# A nanobody against an aldehyde-activating protein from Rhodobacterales

The surface covered by this nanobody had two parts: a group of strands with their adjoining loops, and a helix rich in alanine and methionine near the C terminus. The target, an aldehyde-activating protein from Rhodobacterales, presented acidic side chains among the nonpolar ones in both regions.

Target sequence: MTMAGTTEGGCLCGKVRYTLATAPECYGACHCGMCRKFSGGIELGLEVPPGGITWTGEENIGTFSSSEWAERGFCKLCGSSLYWKLTAEGPMQGLLSLSAGSLDSLEGLTFNNEVYVDHMQGDHAFADNDKRNRMTEADVMAMVAAGGEAH

Starting nanobody: QVQLQESGGGLVQPGGSLRLSCAASGFTISDYNMYWVRQAPEKGLEWVSTISAKTGKAYYKDSVKGRFTVSRDNAKNTLYLQMNSLKPEDAAQYYCAKGGEEWLLFFFFSYLLKYRGQGTQVTVSS

Modelled complex:
């Protein structure tokens, strides 16, 4: 008997659905301004590697090119924010940051990190913040610089 | 198969130094980004440092920058963390972790959980 974390999700209206190839283990929060404006709140997201998602109703996904190397996807029928996707050519093309709220269930997933915590707005911080890896913008830029050097 | 074993932890006084080691087998450490992470009792896992496979440059969480130095010895296939000027807040179980072959974005911290050792305990008594 398995009570695995969800591998299925979709938008509010049900016209966009997906299945993940691998059950996720954790999710995190991004406090940056772009995520806040796109999602309408603190973005909760999780990583999906290229090829790790299979869509149904993909024709109902609207997209916004947020940079030359990334797009954000949403359901154009109900407005649900769904993802940020790396579109730049390379071995990680198609990498997603998937909206955790679009999963059918978060049961079994660990909320284990927050990024851009120095950009937090208002007084709606998450409880038990010492239970998570918390990174400022400077920390994020330092951590990802090794990956950026590969470009 | 990938295996990582951390060692070198112990009890030190504030301001003291320790050198942690991470012996790797089943892969060549210079081919992958390597990470140090830590976890204090009843707290979450925290990123500490990264050494880039491609360039060999090291990157640090701001709170340890200037006090910690990551390095590697490719002949021994071993990663090191030299920790100086230790503070009580540095007390934690320390783990090394192997990166994947793919480029990782900053919110892909969860990949670090899949390829890490058993850890070594650092205790800083005041």

All structures and binding outcomes described here were predicted by computation, and none was measured. Residues are numbered sequentially along each chain, without an antibody numbering scheme.

At the outset, the binder's framework and CDR2 lay along the target from Asp130 to Glu149, while its hydrophobic CDR3 reached across the strands. Each step tested one or more swaps in the binder against the parent, meaning the best design up to that point.

## 1. S110E and K114R

Together, S110E and K114R pushed predicted binding downward. In the parent's CDR3, Ser110 had only grazed target Cys26, and Lys114 had no steady partner. The variant could not be placed reliably. Repulsion between the new glutamate and target Glu25 was one possible cause, but the swaps were not separated. The parent was kept.

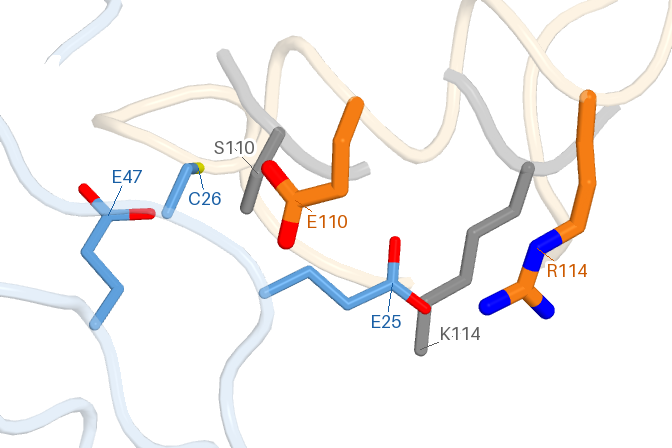
S110E and K114R near target Glu25, Cys26 and Glu47, with old side chains in gray, new ones in orange and target residues in blue. In every panel, a dashed line is a polar contact in that particular model; the discussion ignores those that don't recur across predictions.

## 2. S52D

Computed against the parent, S52D was negative for binding. Ser52 in CDR2 had formed a hydrogen bond with target Glu149, and no dependable complex emerged with aspartate. The swap probably set one carboxylate against another where a hydroxyl had served as a donor. Serine stayed.

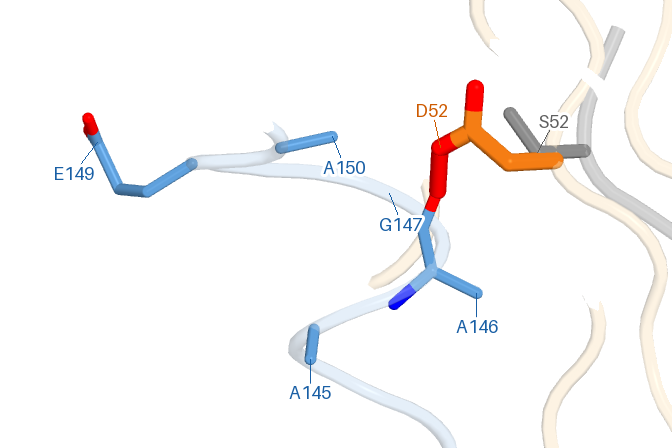
S52D beside target Ala146, Glu149 and Ala150.

## 3. W103Y and F108L

The variant carrying W103Y and F108L was expected to bind more weakly than the parent. Binder Trp103 had rested against target Met92, and binder Phe108 against target Glu47. Shrinking both may have removed too much packing surface, although the variant's position was too uncertain to show this. The pair was dropped.

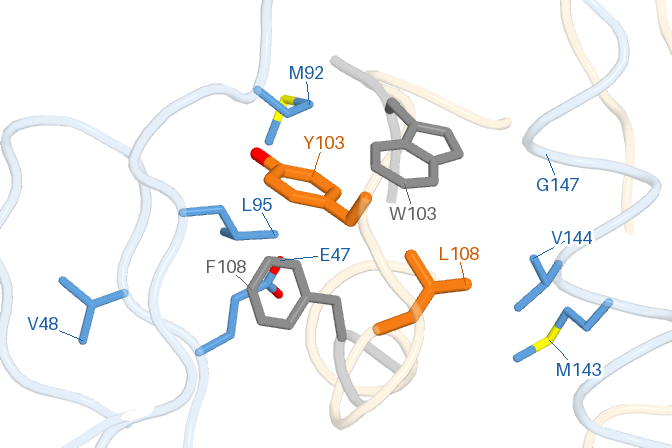
W103Y and F108L among target Glu47, Met92, Leu95 and Met143.

## 4. F107G

F107G moved predicted binding upward. Binder Phe107 had leaned on target Ser97, whereas Gly107 made a backbone hydrogen bond to target Glu47. The neighbouring binder Phe106 gained contact with target Gly28 and Gly45, although binder Leu105 and Phe108 left target Leu95 and Glu47, respectively. Glycine's small size and conformational freedom plausibly let the loop settle against the strands. This variant became the parent.

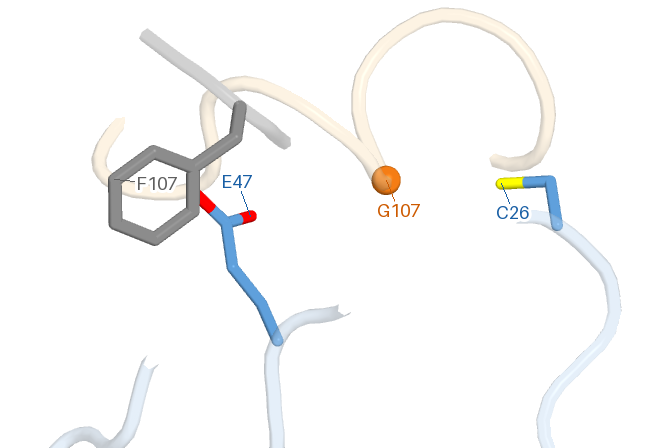
F107G near target Cys26 and Glu47, with the old binder laid onto the new pose.

## 5. G107H

Set against the new parent, G107H was computed to be strongly negative for binding. Gly107 had bonded through its backbone to target Glu47, but with histidine there was no credible binding arrangement. A side chain here may have disturbed the loop conformation that glycine allowed. Glycine was retained.

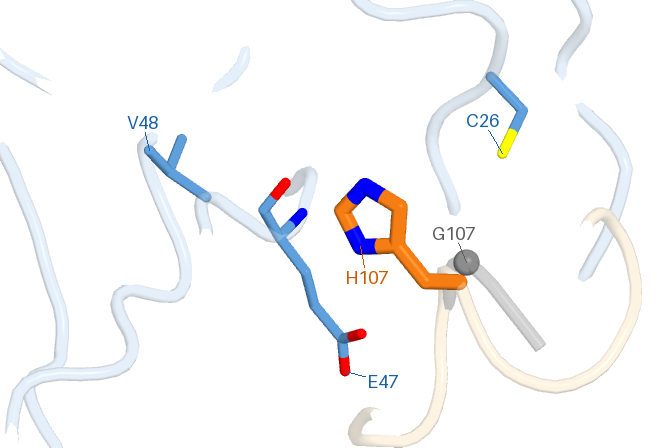
G107H beside target Cys26, Glu47 and Val48.

## 6. L104R and F109M

With L104R and F109M, the binder was expected to hold the target more tightly. Both positions kept a partner: Arg104 lay against target Glu47, though without leucine's contact to target Leu95, and Met109 replaced phenylalanine against target Asn133. Binder Phe106 gained packing with target Cys30 and a backbone hydrogen bond to target Asn113 in place of a packing contact. Better seating of the loop was a reasonable explanation, though neither swap could be credited alone. Both were carried forward.

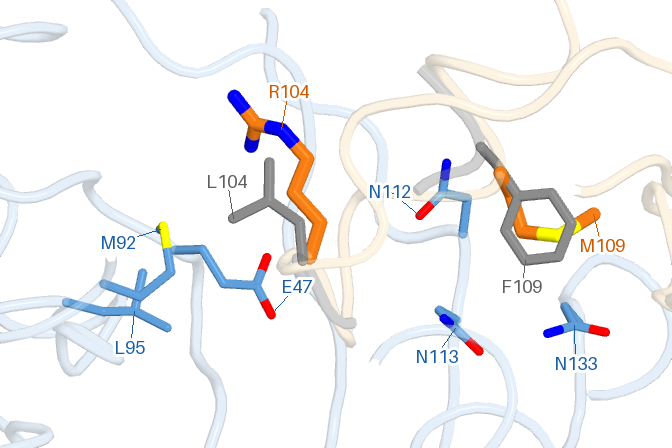
L104R and F109M with target Glu47, Leu95, Asn113 and Asn133.

## 7. N33D and R104H

N33D with R104H lowered modelled binding. Asn33 in CDR1 had formed a hydrogen bond to the backbone of target Ala146, which aspartate, lacking an amide donor, merely brushed. His104 likewise kept only a trace of arginine's contact with target Glu47. Either loss could have mattered, and the parent stood.

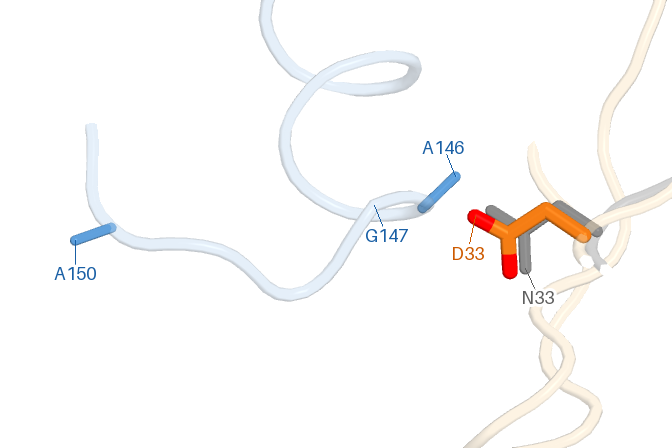
N33D beside target Ala146, Gly147 and Ala150.

## 8. L105Y, F106L and F108V

The computed effect of L105Y, F106L and F108V on binding was negative. Backbone hydrogen bonds to target Glu47 and Asn113 survived, but packing thinned. Tyr105 lost target Val140, Val108 lost target Met135, and Leu106 no longer packed against target Ala29, Cys30, Leu46 or Glu47. Leucine seemed unable to cover the strands as a flat ring had, although its share of the outcome was not isolated. The swaps were discarded.

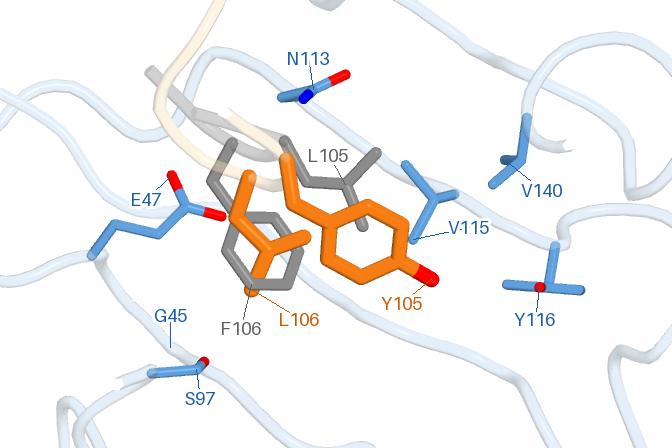
L105Y and F106L among target Gly45, Glu47, Asn113, Val115 and Val140.

## 9. G107W

The G107W variant was expected to bind more weakly than the parent. Tryptophan exchanged glycine's backbone hydrogen bond for packing against target Gly28, Gly45, Leu46 and Glu47, a surface that binder Phe106 had covered in the parent. Binder Leu105 also lost its hold on target Asn113 and Val115. The indole apparently gained its place at the expense of its neighbours, and Gly107 remained.

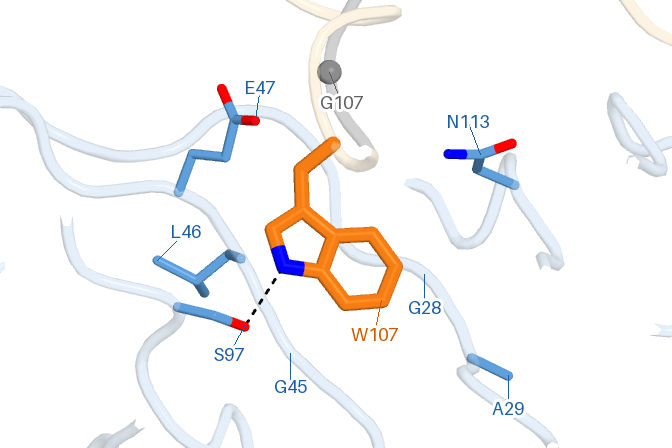
G107W with target Gly28, Gly45, Leu46 and Glu47.

## 10. L105K and F106V

L105K and F106V drove predicted binding sharply downward. Both parent residues had packed against target Val115 and made backbone hydrogen bonds to target Glu47 and Asn113. The variant had no well-defined position on the target. Introducing a charge into this nonpolar patch while removing the aromatic ring probably undermined the loop's anchor. Neither swap was kept.

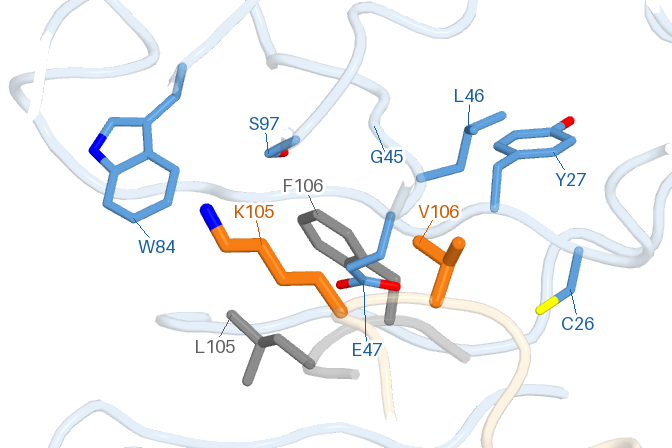
L105K and F106V near target Gly45, Glu47, Trp84 and Ser97, with the variant laid onto the earlier design's pose.

## 11. S52T, E102Y and W103Y

In the computed comparison, S52T, E102Y and W103Y were unfavourable for binding. Thr52 touched target Ala146 but lacked serine's hydrogen bond to target Glu149. Tyr102 gave up glutamate's contacts with target Gly147 and Ala150, and Tyr103 only skimmed a patch where tryptophan had met target Glu47, Pro49, Met92 and Leu95. With losses at all three sites, no single cause could be assigned. The parent was unchanged.

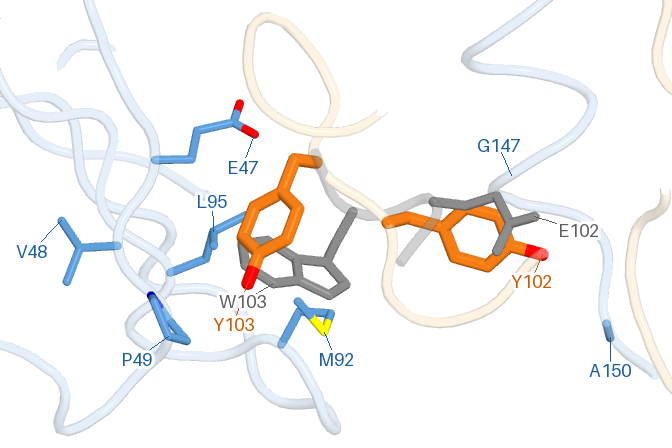
E102Y and W103Y among target Pro49, Met92, Leu95, Gly147 and Ala150.

## 12. M109W and S110H

Far weaker binding was expected of the M109W and S110H variant. Trp109 nevertheless added target Asn112 and Asn113 to methionine's contact with Asn133, and His110 bonded to target Glu25 where serine had bonded to target Asn112. Elsewhere, binder Leu105 lost its backbone hydrogen bond to target Asn113, and binder Asp62 came close to the like charge of target Asp139. The added bulk may have shifted the binder, and the pair was rejected.

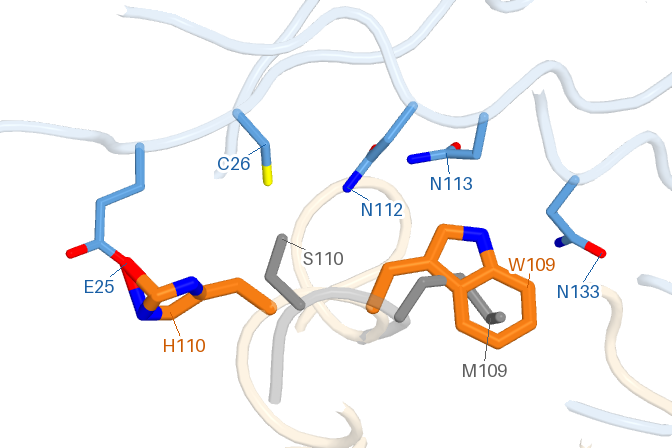
M109W and S110H beside target Glu25, Asn112, Asn113 and Asn133.

## 13. S52T

On its own, S52T left predicted binding essentially where it was. Threonine preserved the hydrogen bond and packing with target Glu149 and added contact with target Ala146, while binder Lys57 gained a salt bridge to the same glutamate. Either small hydroxyl residue appeared to serve here, unlike aspartate. The extra contacts brought no clear benefit, so Ser52 stayed.

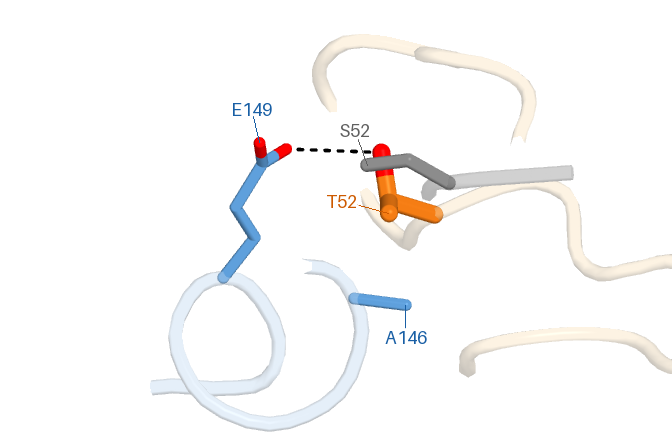
S52T with target Ala146 and Glu149.

## 14. R104F, F108L and L113K

Computed against the parent, R104F, F108L and L113K were positive for binding. The contacts did not explain the gain. Phe104 scarcely reached target Glu47, on which arginine had rested, and Leu108 kept target Met143 but lost Met135. Binder position 113 had no steady partner before or after. All three swaps passed into the new parent.

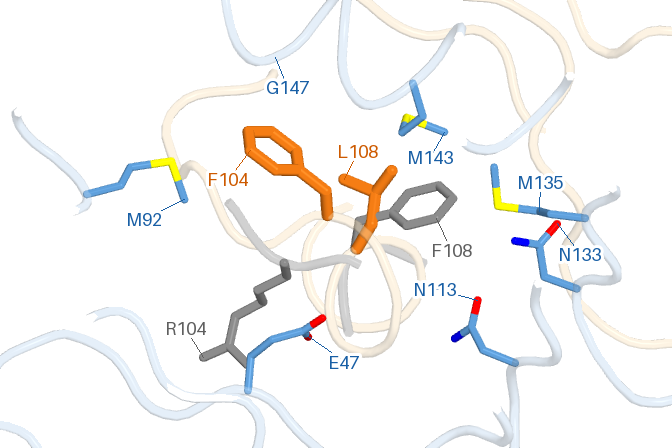
R104F and F108L among target Glu47, Met92, Met135 and Met143.

## 15. N33Q and K57N

The variant with N33Q and K57N was expected to bind about as tightly as the parent. Gln33 packed against target Ala146 instead of bonding to its backbone, while Asn57 formed a hydrogen bond with target Glu149, which lysine had only grazed in this parent. The gain and loss may have offset each other. The pair was not adopted.

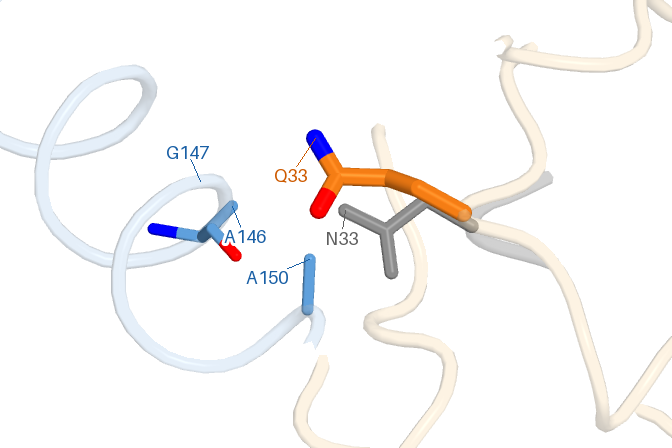
N33Q beside target Ala146, Gly147 and Ala150.

## 16. F104L and S110N

F104L and S110N raised modelled binding. Leucine, the starting residue at binder position 104, restored packing against target Glu47. Asn110 turned serine's glancing contacts into a hydrogen bond with target Glu25 and packing against Cys26. Binder Glu102 and Trp103 gained contacts as well. A neutral amide donor plausibly suited this acidic edge, though the improvement belonged to the pair. Both swaps were carried forward.

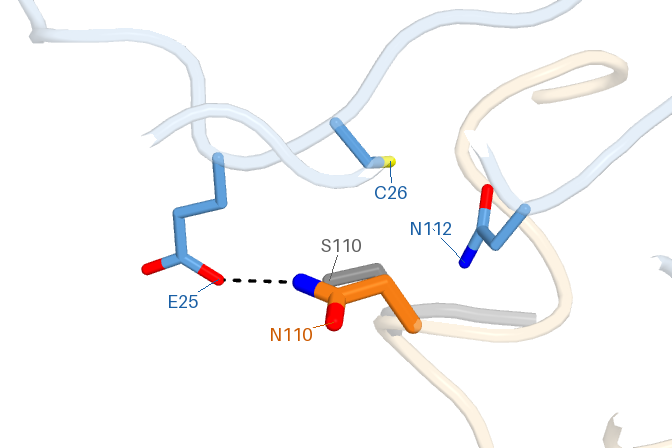
S110N with target Glu25, Cys26 and Asn112.

## 17. T50N, K54I and G107K

The computed outcome of T50N, K54I and G107K was strongly negative for binding. Asn50 traded threonine's packing against target Ala146 for a hydrogen bond to the backbone of target Met143. Ile54 settled against target His151, and Lys107 kept the backbone bond to target Glu47. Binder Asn33, Ser52 and Glu102 each lost a contact along the helix, but these changes did not clearly account for so large a fall. The parent was retained.

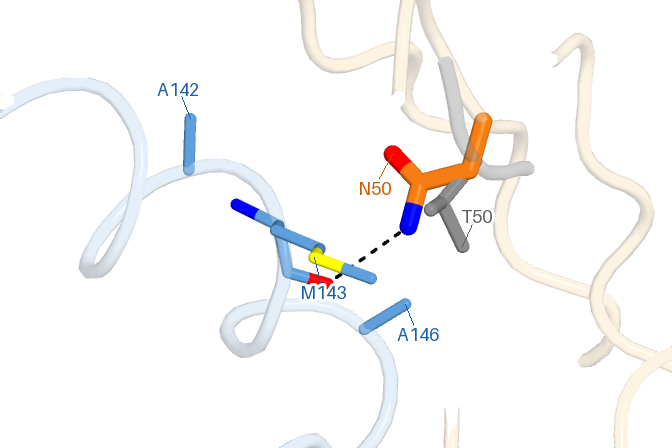
T50N beside target Ala142, Met143 and Ala146.

## 18. W103Y

The W103Y variant was expected to bind about as well as the parent. Tyrosine met the same target residues as tryptophan, namely Glu47, Pro49, Met92 and Leu95, so either ring appeared adequate here. The losses in steps 3 and 11 may therefore have depended on the accompanying swaps or on the different parents. Trp103 was kept.

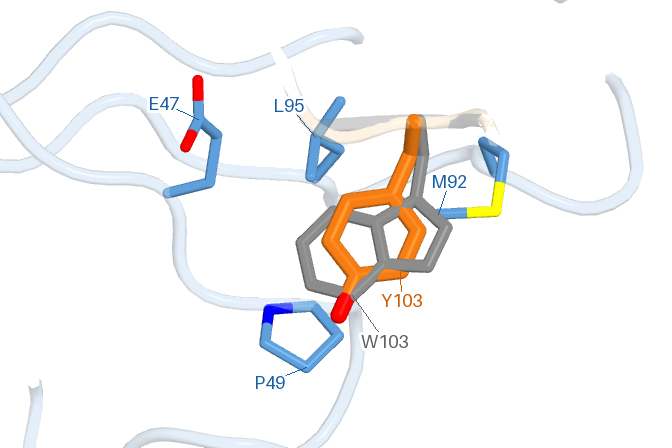
W103Y among target Glu47, Pro49, Met92 and Leu95.

## The resulting design and the target's preferences

The best design overall came from step 16 and was predicted to bind far better than the start, with a confidently modelled interface. It differed from the start by F107G, F108L, F109M, S110N and L113K, all in CDR3.

Final nanobody: QVQLQESGGGLVQPGGSLRLSCAASGFTISDYNMYWVRQAPEKGLEWVSTISAKTGKAYYKDSVKGRFTVSRDNAKNTLYLQMNSLKPEDAAQYYCAKGGEEWLLFGLMNYLKKYRGQGTQVTVSS

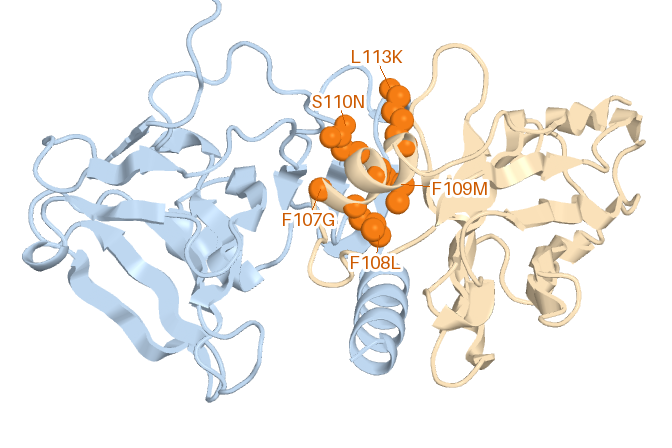
The whole final complex, with the target in pale blue, the binder in pale orange and side chains that differ from the start as orange spheres.

On the strands, the predictions favoured a CDR3 whose backbone could form hydrogen bonds with target Glu47 and Asn113. Its preferred core was an aliphatic Leu105 against target Val115, an aromatic Phe106 over target Gly28 and Gly45, and glycine at 107. Around that core, the best-ranked arrangement had an aromatic ring at binder position 103, moderately sized nonpolar residues at 104, 108 and 109, and a neutral hydrogen-bond donor at 110. Several of these preferences rested on combined swaps.

Along the helix, the predictions favoured a small hydroxyl residue at binder position 52 facing target Glu149, and an amide at binder position 33 beside target Ala146. Binder Trp47 and Tyr59 supplied broad packing, and binder Lys61 paired with target Asp139, although none of these three was varied.

The changes to avoid in the binder were replacing Gly107 with a large residue and placing an acid at 52. On the evidence of combined swaps, the predictions also argued against acids at 33 or 110, a charge at 105, loss of the ring at 106, and bulky rings at both 109 and 110.